# Reshaping a nanobody against a zebrafish CBM21 domain

The surface this nanobody covers is made mostly of loops: a short one bearing a phenylalanine, a longer one rich in polar side chains, and parts of the neighbouring strands. It belongs to the CBM21 domain of protein phosphatase 1 regulatory subunit 3B from Danio rerio.

Target sequence: RQRIENDHVCLEHCMLKEKSIMGTVKVKNISFEKSVKLRITFNTWKNHTDVECQYVKDTYTGSNRDTFSFEASLPEQVPSHERIEFAICYEVNGDTLWDNNQGKNYRII

Starting nanobody: QLQLVESGGGLVQAGGSMRLSCAASGSVATYYMGWHRQAPGKQRELVAAIEGERTNYDDSVKGRFTISRDNTKNTVYLQMNSLKVEDTAVYYCARAYTEGGREKAYWGQGTQVTVSS

Predicted structure:
Amino acid sequence: RQRIENDHVCLEHCMLKEKSIMGTVKVKNISFEKSVKLRITFNTWKNHTDVECQYVKDTYTGSNRDTFSFEASLPEQVPSHERIEFAICYEVNGDTLWDNNQGKNYRII
Amino acid sequence: QLQLVESGGGLVQAGGSMRLSCAASGSVATYYMGWHRQAPGKQRELVAAIEGERTNYDDSVKGRFTISRDNTKNTVYLQMNSLKVEDTAVYYCARAYTEGGREKAYWGQGTQVTVSS
Repeated sequence: RQRIENDHVCLEHCMLKEKSIMGTVKVKNISFEKSVKLRITFNTWKNHTDVECQYVKDTYTGSNRDTFSFEASLPEQVPSHERIEFAICYEVNGDTLWDNNQGKNYRII
Repeated sequence: QLQLVESGGGLVQAGGSMRLSCAASGSVATYYMGWHRQAPGKQRELVAAIEGERTNYDDSVKGRFTISRDNTKNTVYLQMNSLKVEDTAVYYCARAYTEGGREKAYWGQGTQVTVSS
């Protein structure tokens, strides 16, 4: 479920490279124990793959947010009728919170 | 391996003050250290954290609680002022680390803080 305003998890930056996507995710720092993953489809949600994001030790302070980074490989070819989309899953305090772009997911191309 | 031992908890009246200590069996100087609390029926939640000279606080305690450390004693402190009944919880000391991209922590056993009205 997407939270209004994405106050716990949100995509910060995403860049398309030749064979991958990479970017960063901001999460609210409410516990020292947390994880973030990218759930990505290459075939219009017929199936999906989960990519674990990496905690980035942030030297900037002044906010209560942490940063995770990701790099997800893209397949060499995708049929033109298929969509590549992803959503972000934040696991913290036994809860699962999503940034799914207000239900539309993040579409590549 | 790393051991974190909290002390200083107990019973205090609302409006009072208390200082918690966390003695570590190893260095605290370069690590991301923090205090979490868990009230009855609630999740354990971050209260204050310190790394180097930088500190971070949950909004509910900002201005009332102060985290600090003494690197020569391998000890982290939480000074709690203007205590409220809502601050009643078990307080845990933690040292953060990363494993496989995840943020995780070593935890102490906890010390009970009870604020009476």

All structures and binding outcomes here are computed predictions, not laboratory measurements.

Each mutant is compared with the parent sequence, meaning the best design so far. Numbering runs sequentially along each chain. Target residues are always labelled as such; the rest belong to the nanobody's framework or its binding loops, CDR1 to CDR3.

## A49M + R102N

Problem: Ala49 in CDR2 rests against target Phe32, and Arg102 in CDR3 hydrogen-bonds to target Ser35. Is A49M + R102N predicted to bind worse than the parent sequence?

Solution: Yes, probably worse. Met49 still meets target Phe32, while Asn102 touches target Ser35 and hydrogen-bonds to target Glu52. Methionine may crowd the ring, but neither substitution is tested alone.

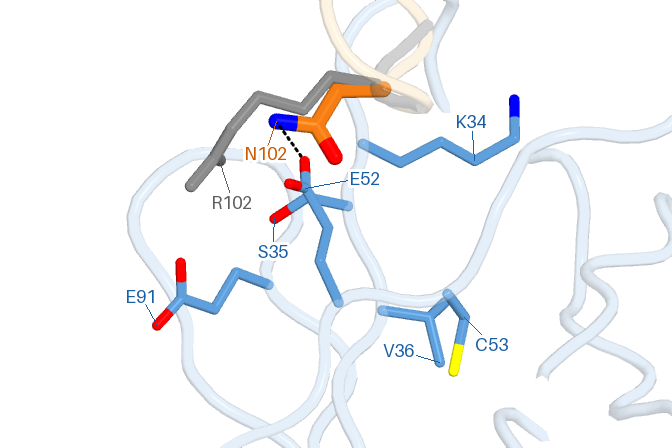
R102N, with the old side chain gray, the new one orange, and target residues including Ser35 and Glu52 blue. Throughout, dashed lines are the polar contacts of just the one model drawn; some don't hold up in repeat predictions, and the text doesn't count them.

## R54T + A94L

Problem: Arg54 in CDR2 contacts target Thr59 and Thr61; Ala94 in CDR3 lies against target Phe32. Say we introduce R54T + A94L: gain, loss, or no real change?

Solution: A large predicted loss. The nanobody cannot be placed reliably, so there are no new contacts to interpret. Leucine may be too bulky beside the phenylalanine, though R54T could contribute.

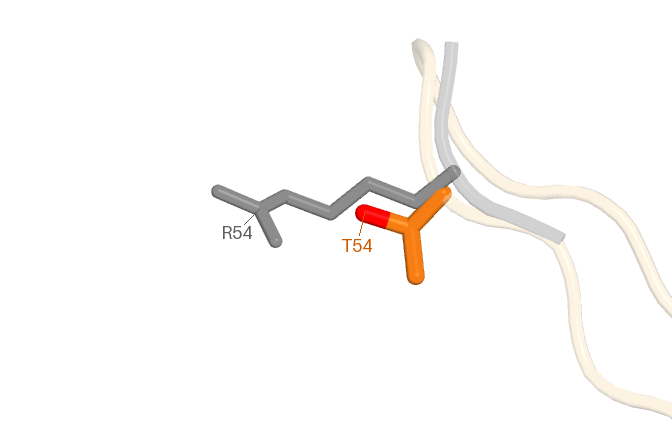
R54T, with the old binder laid onto the new pose.

## Y32E

Problem: Tyr32 in CDR1 hydrogen-bonds to target Asn29 and touches target Phe32. Does Y32E make this a weaker binder?

Solution: It is predicted to be stronger, in fact, and becomes the parent sequence. Glu32 still touches target Phe32, and Glu103 gains a hydrogen bond to target Tyr55. A flexible side chain may fit here more easily than a rigid ring.

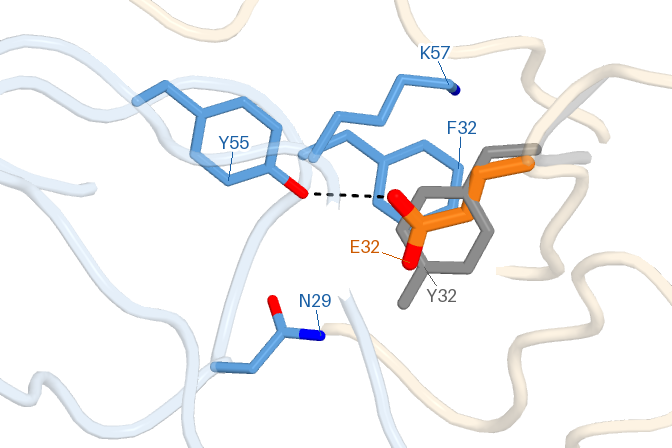
Y32E beside target Asn29, Phe32, Tyr55 and Lys57.

## T55H + Y57H

Problem: In CDR2, Thr55 grazes target Gly62, and the Tyr57 backbone hydrogen-bonds to target Asn64. What would you expect from T55H + Y57H?

Solution: Expect roughly unchanged binding, so the parent sequence stays. His55 brushes target Thr61 and Gly62, and His57 only skims target Asn64. Both positions seem peripheral.

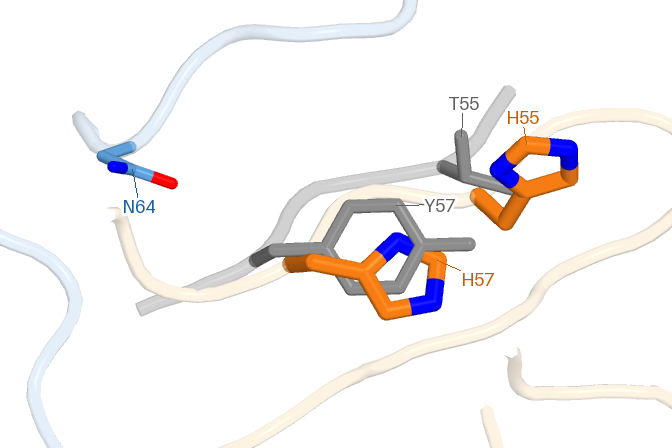
T55H + Y57H with target Asn64.

## E32S + E51Q

Problem: Glu32 touches target Phe32, while Glu51 in CDR2 forms a salt bridge with target Lys57. Does E32S + E51Q tighten or loosen the modelled complex?

Solution: Neither; the prediction is about the same, and the pair is set aside. Ser32 hydrogen-bonds to target Tyr60, while Gln51 touches that tyrosine and bonds to the backbone of target Asp58. These polar contacts may offset the missing salt bridge.

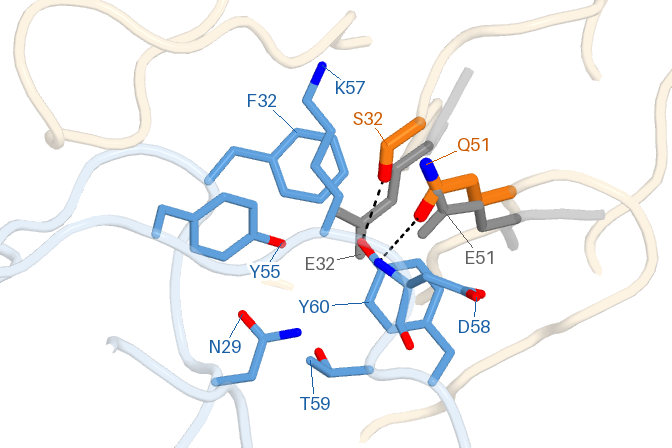
E32S + E51Q with target Phe32, Lys57, Asp58 and Tyr60.

## R54L + T55N

Problem: Arg54 lies along target Thr59 and Thr61, and Thr55 just reaches target Gly62. Does R54L + T55N bind more tightly than the parent sequence?

Solution: No, about as tightly in the model, and it is not kept. Leu54 settles against target Thr59 and Tyr60, while Asn55 remains marginal. Leucine may replace the packing offered by arginine's hydrocarbon stem.

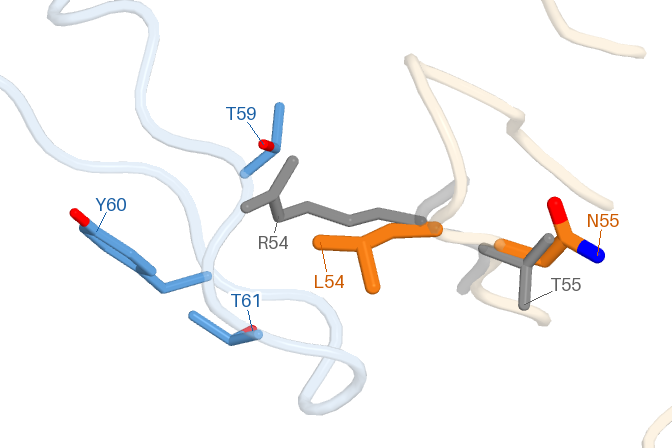
R54L + T55N near target Thr59, Tyr60 and Thr61.

## G100N

Problem: Gly100 in CDR3 makes only glancing contact with target Gln54. Is G100N worse at binding than the parent sequence?

Solution: Yes, it is predicted to be worse. Asn100 merely brushes target Glu52 and Gln54, and Arg102 loses its bonds to target Ser35 and Glu91. The loop may need glycine's backbone freedom.

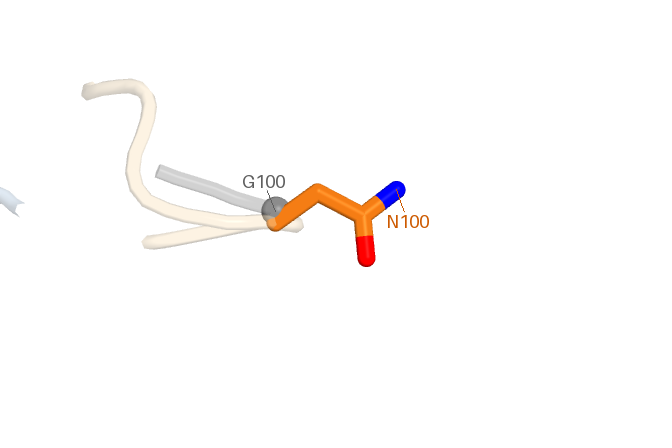
Close-up of G100N.

## M33I + A94I

Problem: Met33 in CDR1 scarcely reaches target Phe32, whereas Ala94 sits against it. Suppose we make M33I + A94I: gain, loss, or no real change?

Solution: A large computed loss, with no dependable arrangement of the complex. Both mutants that enlarge Ala94 fare badly, suggesting tight space beside the ring, although each carries a second substitution.

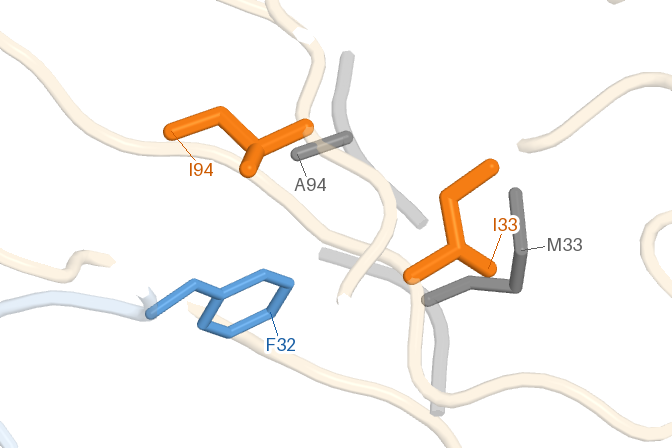
M33I + A94I with target Phe32.

## R54Q

Problem: Arg54 rests on target Thr59 and Thr61 in the long polar loop. Might R54Q make the nanobody a weaker binder?

Solution: Yes, weaker by prediction. Gln54 contacts target Gly62 instead, hydrogen-bonding to its backbone. That new bond may hold the loops in a less favorable arrangement.

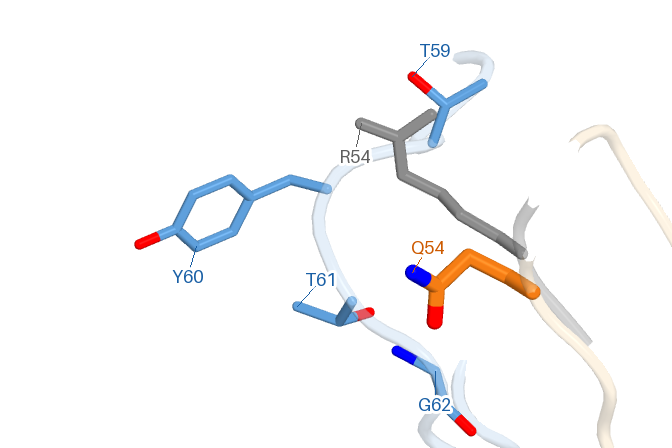
R54Q beside target Thr59 through Gly62.

## T55H

Problem: Thr55 sits at the rim, just within reach of target Gly62. What should we expect from T55H alone?

Solution: Expect much the same binding, with no change of parent sequence. His55 grazes target Thr61 and Gly62, probably too lightly to matter.

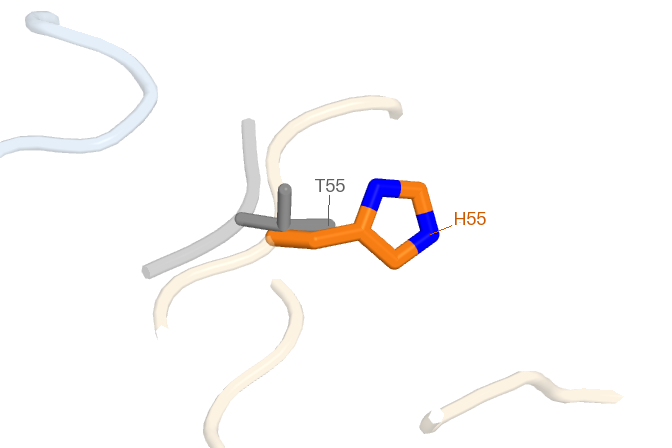
Close-up of T55H.

## R54H + N56H

Problem: Arg54 contacts target Thr59 and Thr61, while Asn56 in CDR2 skims target Asn29, Ser63 and Asn64. Does R54H + N56H tighten or loosen the complex?

Solution: It loosens the modelled complex. His54 keeps only target Thr61, and His56 leans on target Asn64. The rings may fit this loop poorly, but their effects cannot be separated.

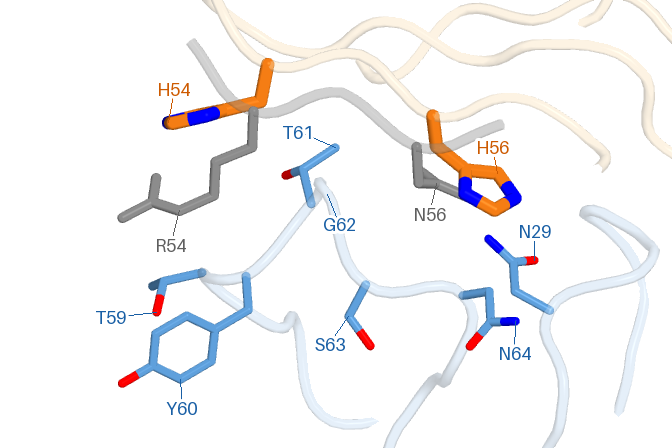
R54H + N56H with target Asn29 and Thr59 through Asn64.

## T55R

Problem: Thr55 has only its faint contact with target Gly62. Does T55R bind more tightly than the parent sequence?

Solution: No, predicted binding is comparable, and threonine stays. Arg55 finds no lasting partner, consistent with a position that mostly faces solvent.

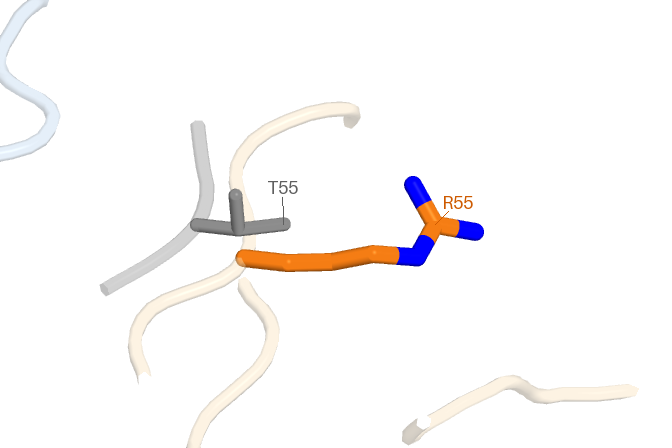
Close-up of T55R.

## Y57N + G101Q

Problem: Tyr57 and CDR3's Gly101 hydrogen-bond through their backbones to target Asn64 and Tyr55, respectively. Is Y57N + G101Q worse at binding than the parent sequence?

Solution: No, they are comparable in the model, and the parent sequence stands. Asn57 has no stable contact. Gln101 keeps the backbone bond and adds contacts with target Glu52 and Gln54, perhaps balancing losses elsewhere.

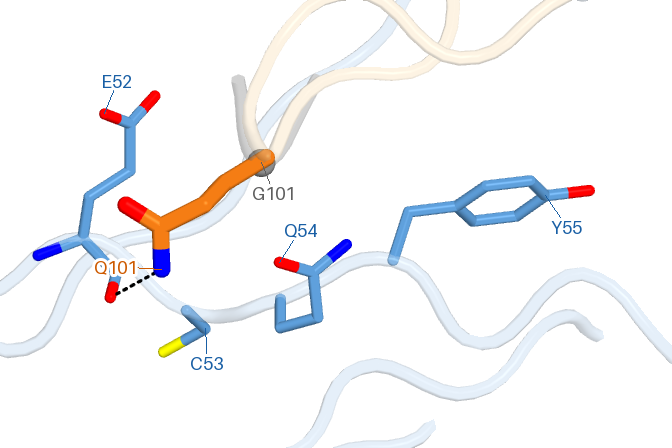
G101Q beside target Glu52 through Tyr55.

## R54S + E103V

Problem: Arg54 touches target Thr59 and Thr61. Glu103 in CDR3 contacts target Phe32 and Tyr55, forms a salt bridge with target Lys34, and lies near negatively charged target Asp66. Say we build R54S + E103V: gain, loss, or no real change?

Solution: A predicted gain, and both substitutions enter the parent sequence. Ser54 touches target Thr61. Val103 nestles against target Lys34 and Tyr55, preserving a backbone hydrogen bond with the lysine. Relieving repulsion from target Asp66 may outweigh losing the salt bridge, though this pair alone cannot assign credit.

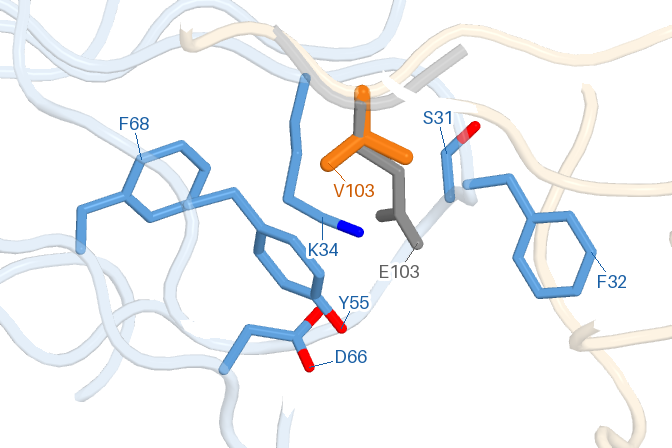
E103V among target Phe32, Lys34, Tyr55 and Asp66.

## N56S + A105N

Problem: Asn56 brushes target Asn29 and Gly62 through Asn64. Ala105 in CDR3 lies against target Phe32 and Glu33, its backbone bonding to the latter. Would N56S + A105N make a weaker binder?

Solution: Yes, far weaker by prediction. Ser56 remains marginal, while Asn105 keeps target Phe32 but loses target Glu33, as does framework Trp107. New framework bonds to target Arg1 and Arg3 suggest a shifted nanobody, possibly because asparagine is too large at position 105.

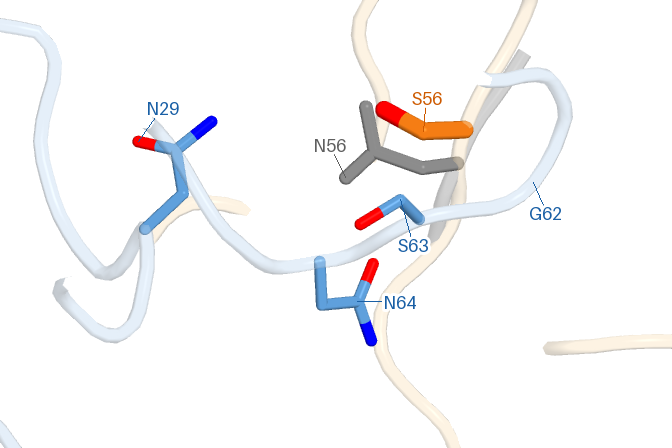
N56S near target Asn29, Gly62, Ser63 and Asn64.

## E32R + S54R

Problem: Glu32 rests on target Phe32, and Ser54 on target Thr61. What would you expect from E32R + S54R?

Solution: Expect slightly stronger binding; this becomes the parent sequence. Arg32 retains target Phe32, hydrogen-bonds to target Tyr55 and forms a salt bridge with target Asp66, though nearby target Lys34 may repel it and limit the benefit. Arg54 touches target Thr59 and bonds to the backbone of target Asp58.

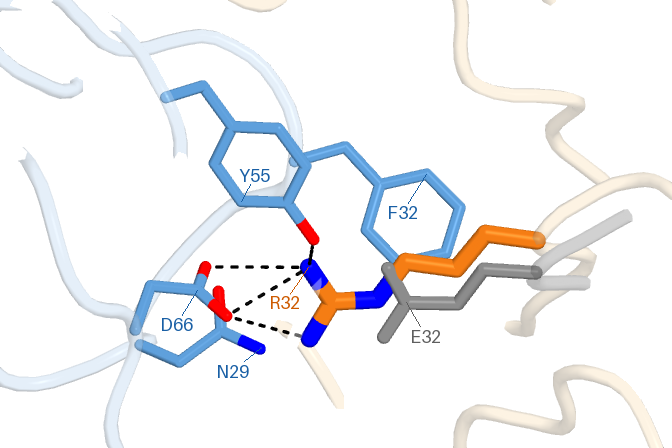
E32R with target Asn29, Phe32, Tyr55 and Asp66.

## R54S

Problem: The restored Arg54 contacts target Asp58 and Thr59. Does R54S alone tighten or loosen the complex?

Solution: Neither; modelled binding is about the same, and arginine stays. Ser54 returns to target Thr61. The two residues appear interchangeable here, which points to E103V and E32R as the likelier sources of the earlier paired gains.

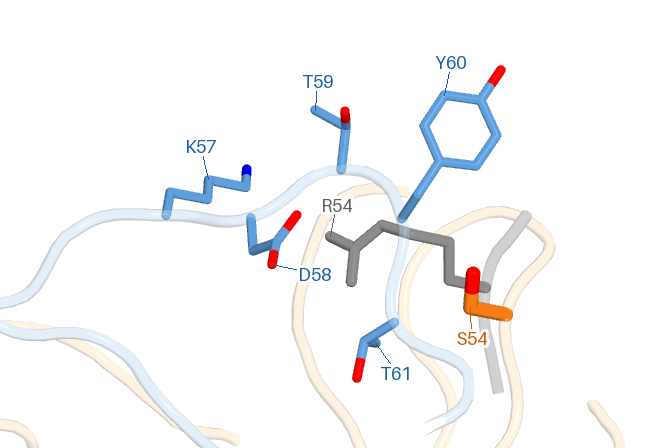
R54S beside target Lys57 through Thr61.

## What this target wants

The best design is the one produced by E32R + S54R. Its net substitutions are Y32R + E103V, and it is predicted to bind far better than the starting nanobody, with a confidently modelled interface.

Final nanobody: QLQLVESGGGLVQAGGSMRLSCAASGSVATYRMGWHRQAPGKQRELVAAIEGERTNYDDSVKGRFTISRDNTKNTVYLQMNSLKVEDTAVYYCARAYTEGGRVKAYWGQGTQVTVSS

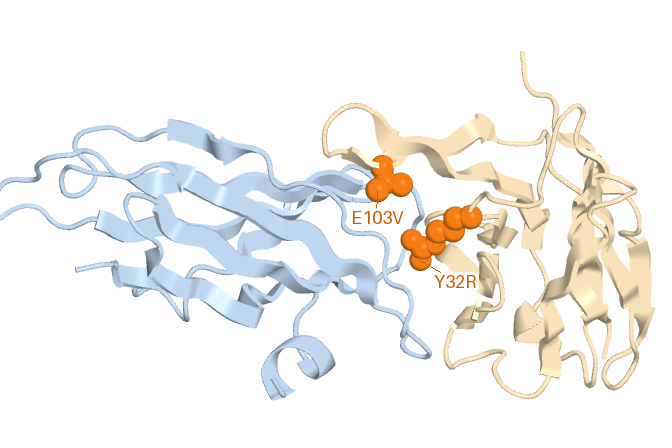
The final complex, with the target pale blue, the binder pale orange, and the side chains of Y32R + E103V as orange spheres.

The predictions favor a close fit around target Phe32, supplied by Arg32, His36, Leu46 and alanines 49, 94, 96 and 105. Backbone hydrogen bonds from Leu46, Gly101 and Val103 to target Ile30, Tyr55 and Lys34 brace that pocket, while Ala105 and Trp107 hold target Glu33.

Near target Tyr55 and Asp66, they favor a compact nonpolar residue over an acid at position 103. Position 32 does better with a flexible polar side chain than with tyrosine, and arginine seems slightly ahead of glutamate.

Positions 55 and 57 tolerate change without reward. Position 54 accepts arginine, serine and apparently leucine, but fares worse with glutamine and perhaps histidine, a pattern the contacts do not clearly explain.

The predictions argue against replacing Gly100 and against adding bulk at Ala94, Ala105 and, more tentatively, Ala49. Those alanines are changed only alongside other residues, but the results agree in suggesting that target Phe32 needs room.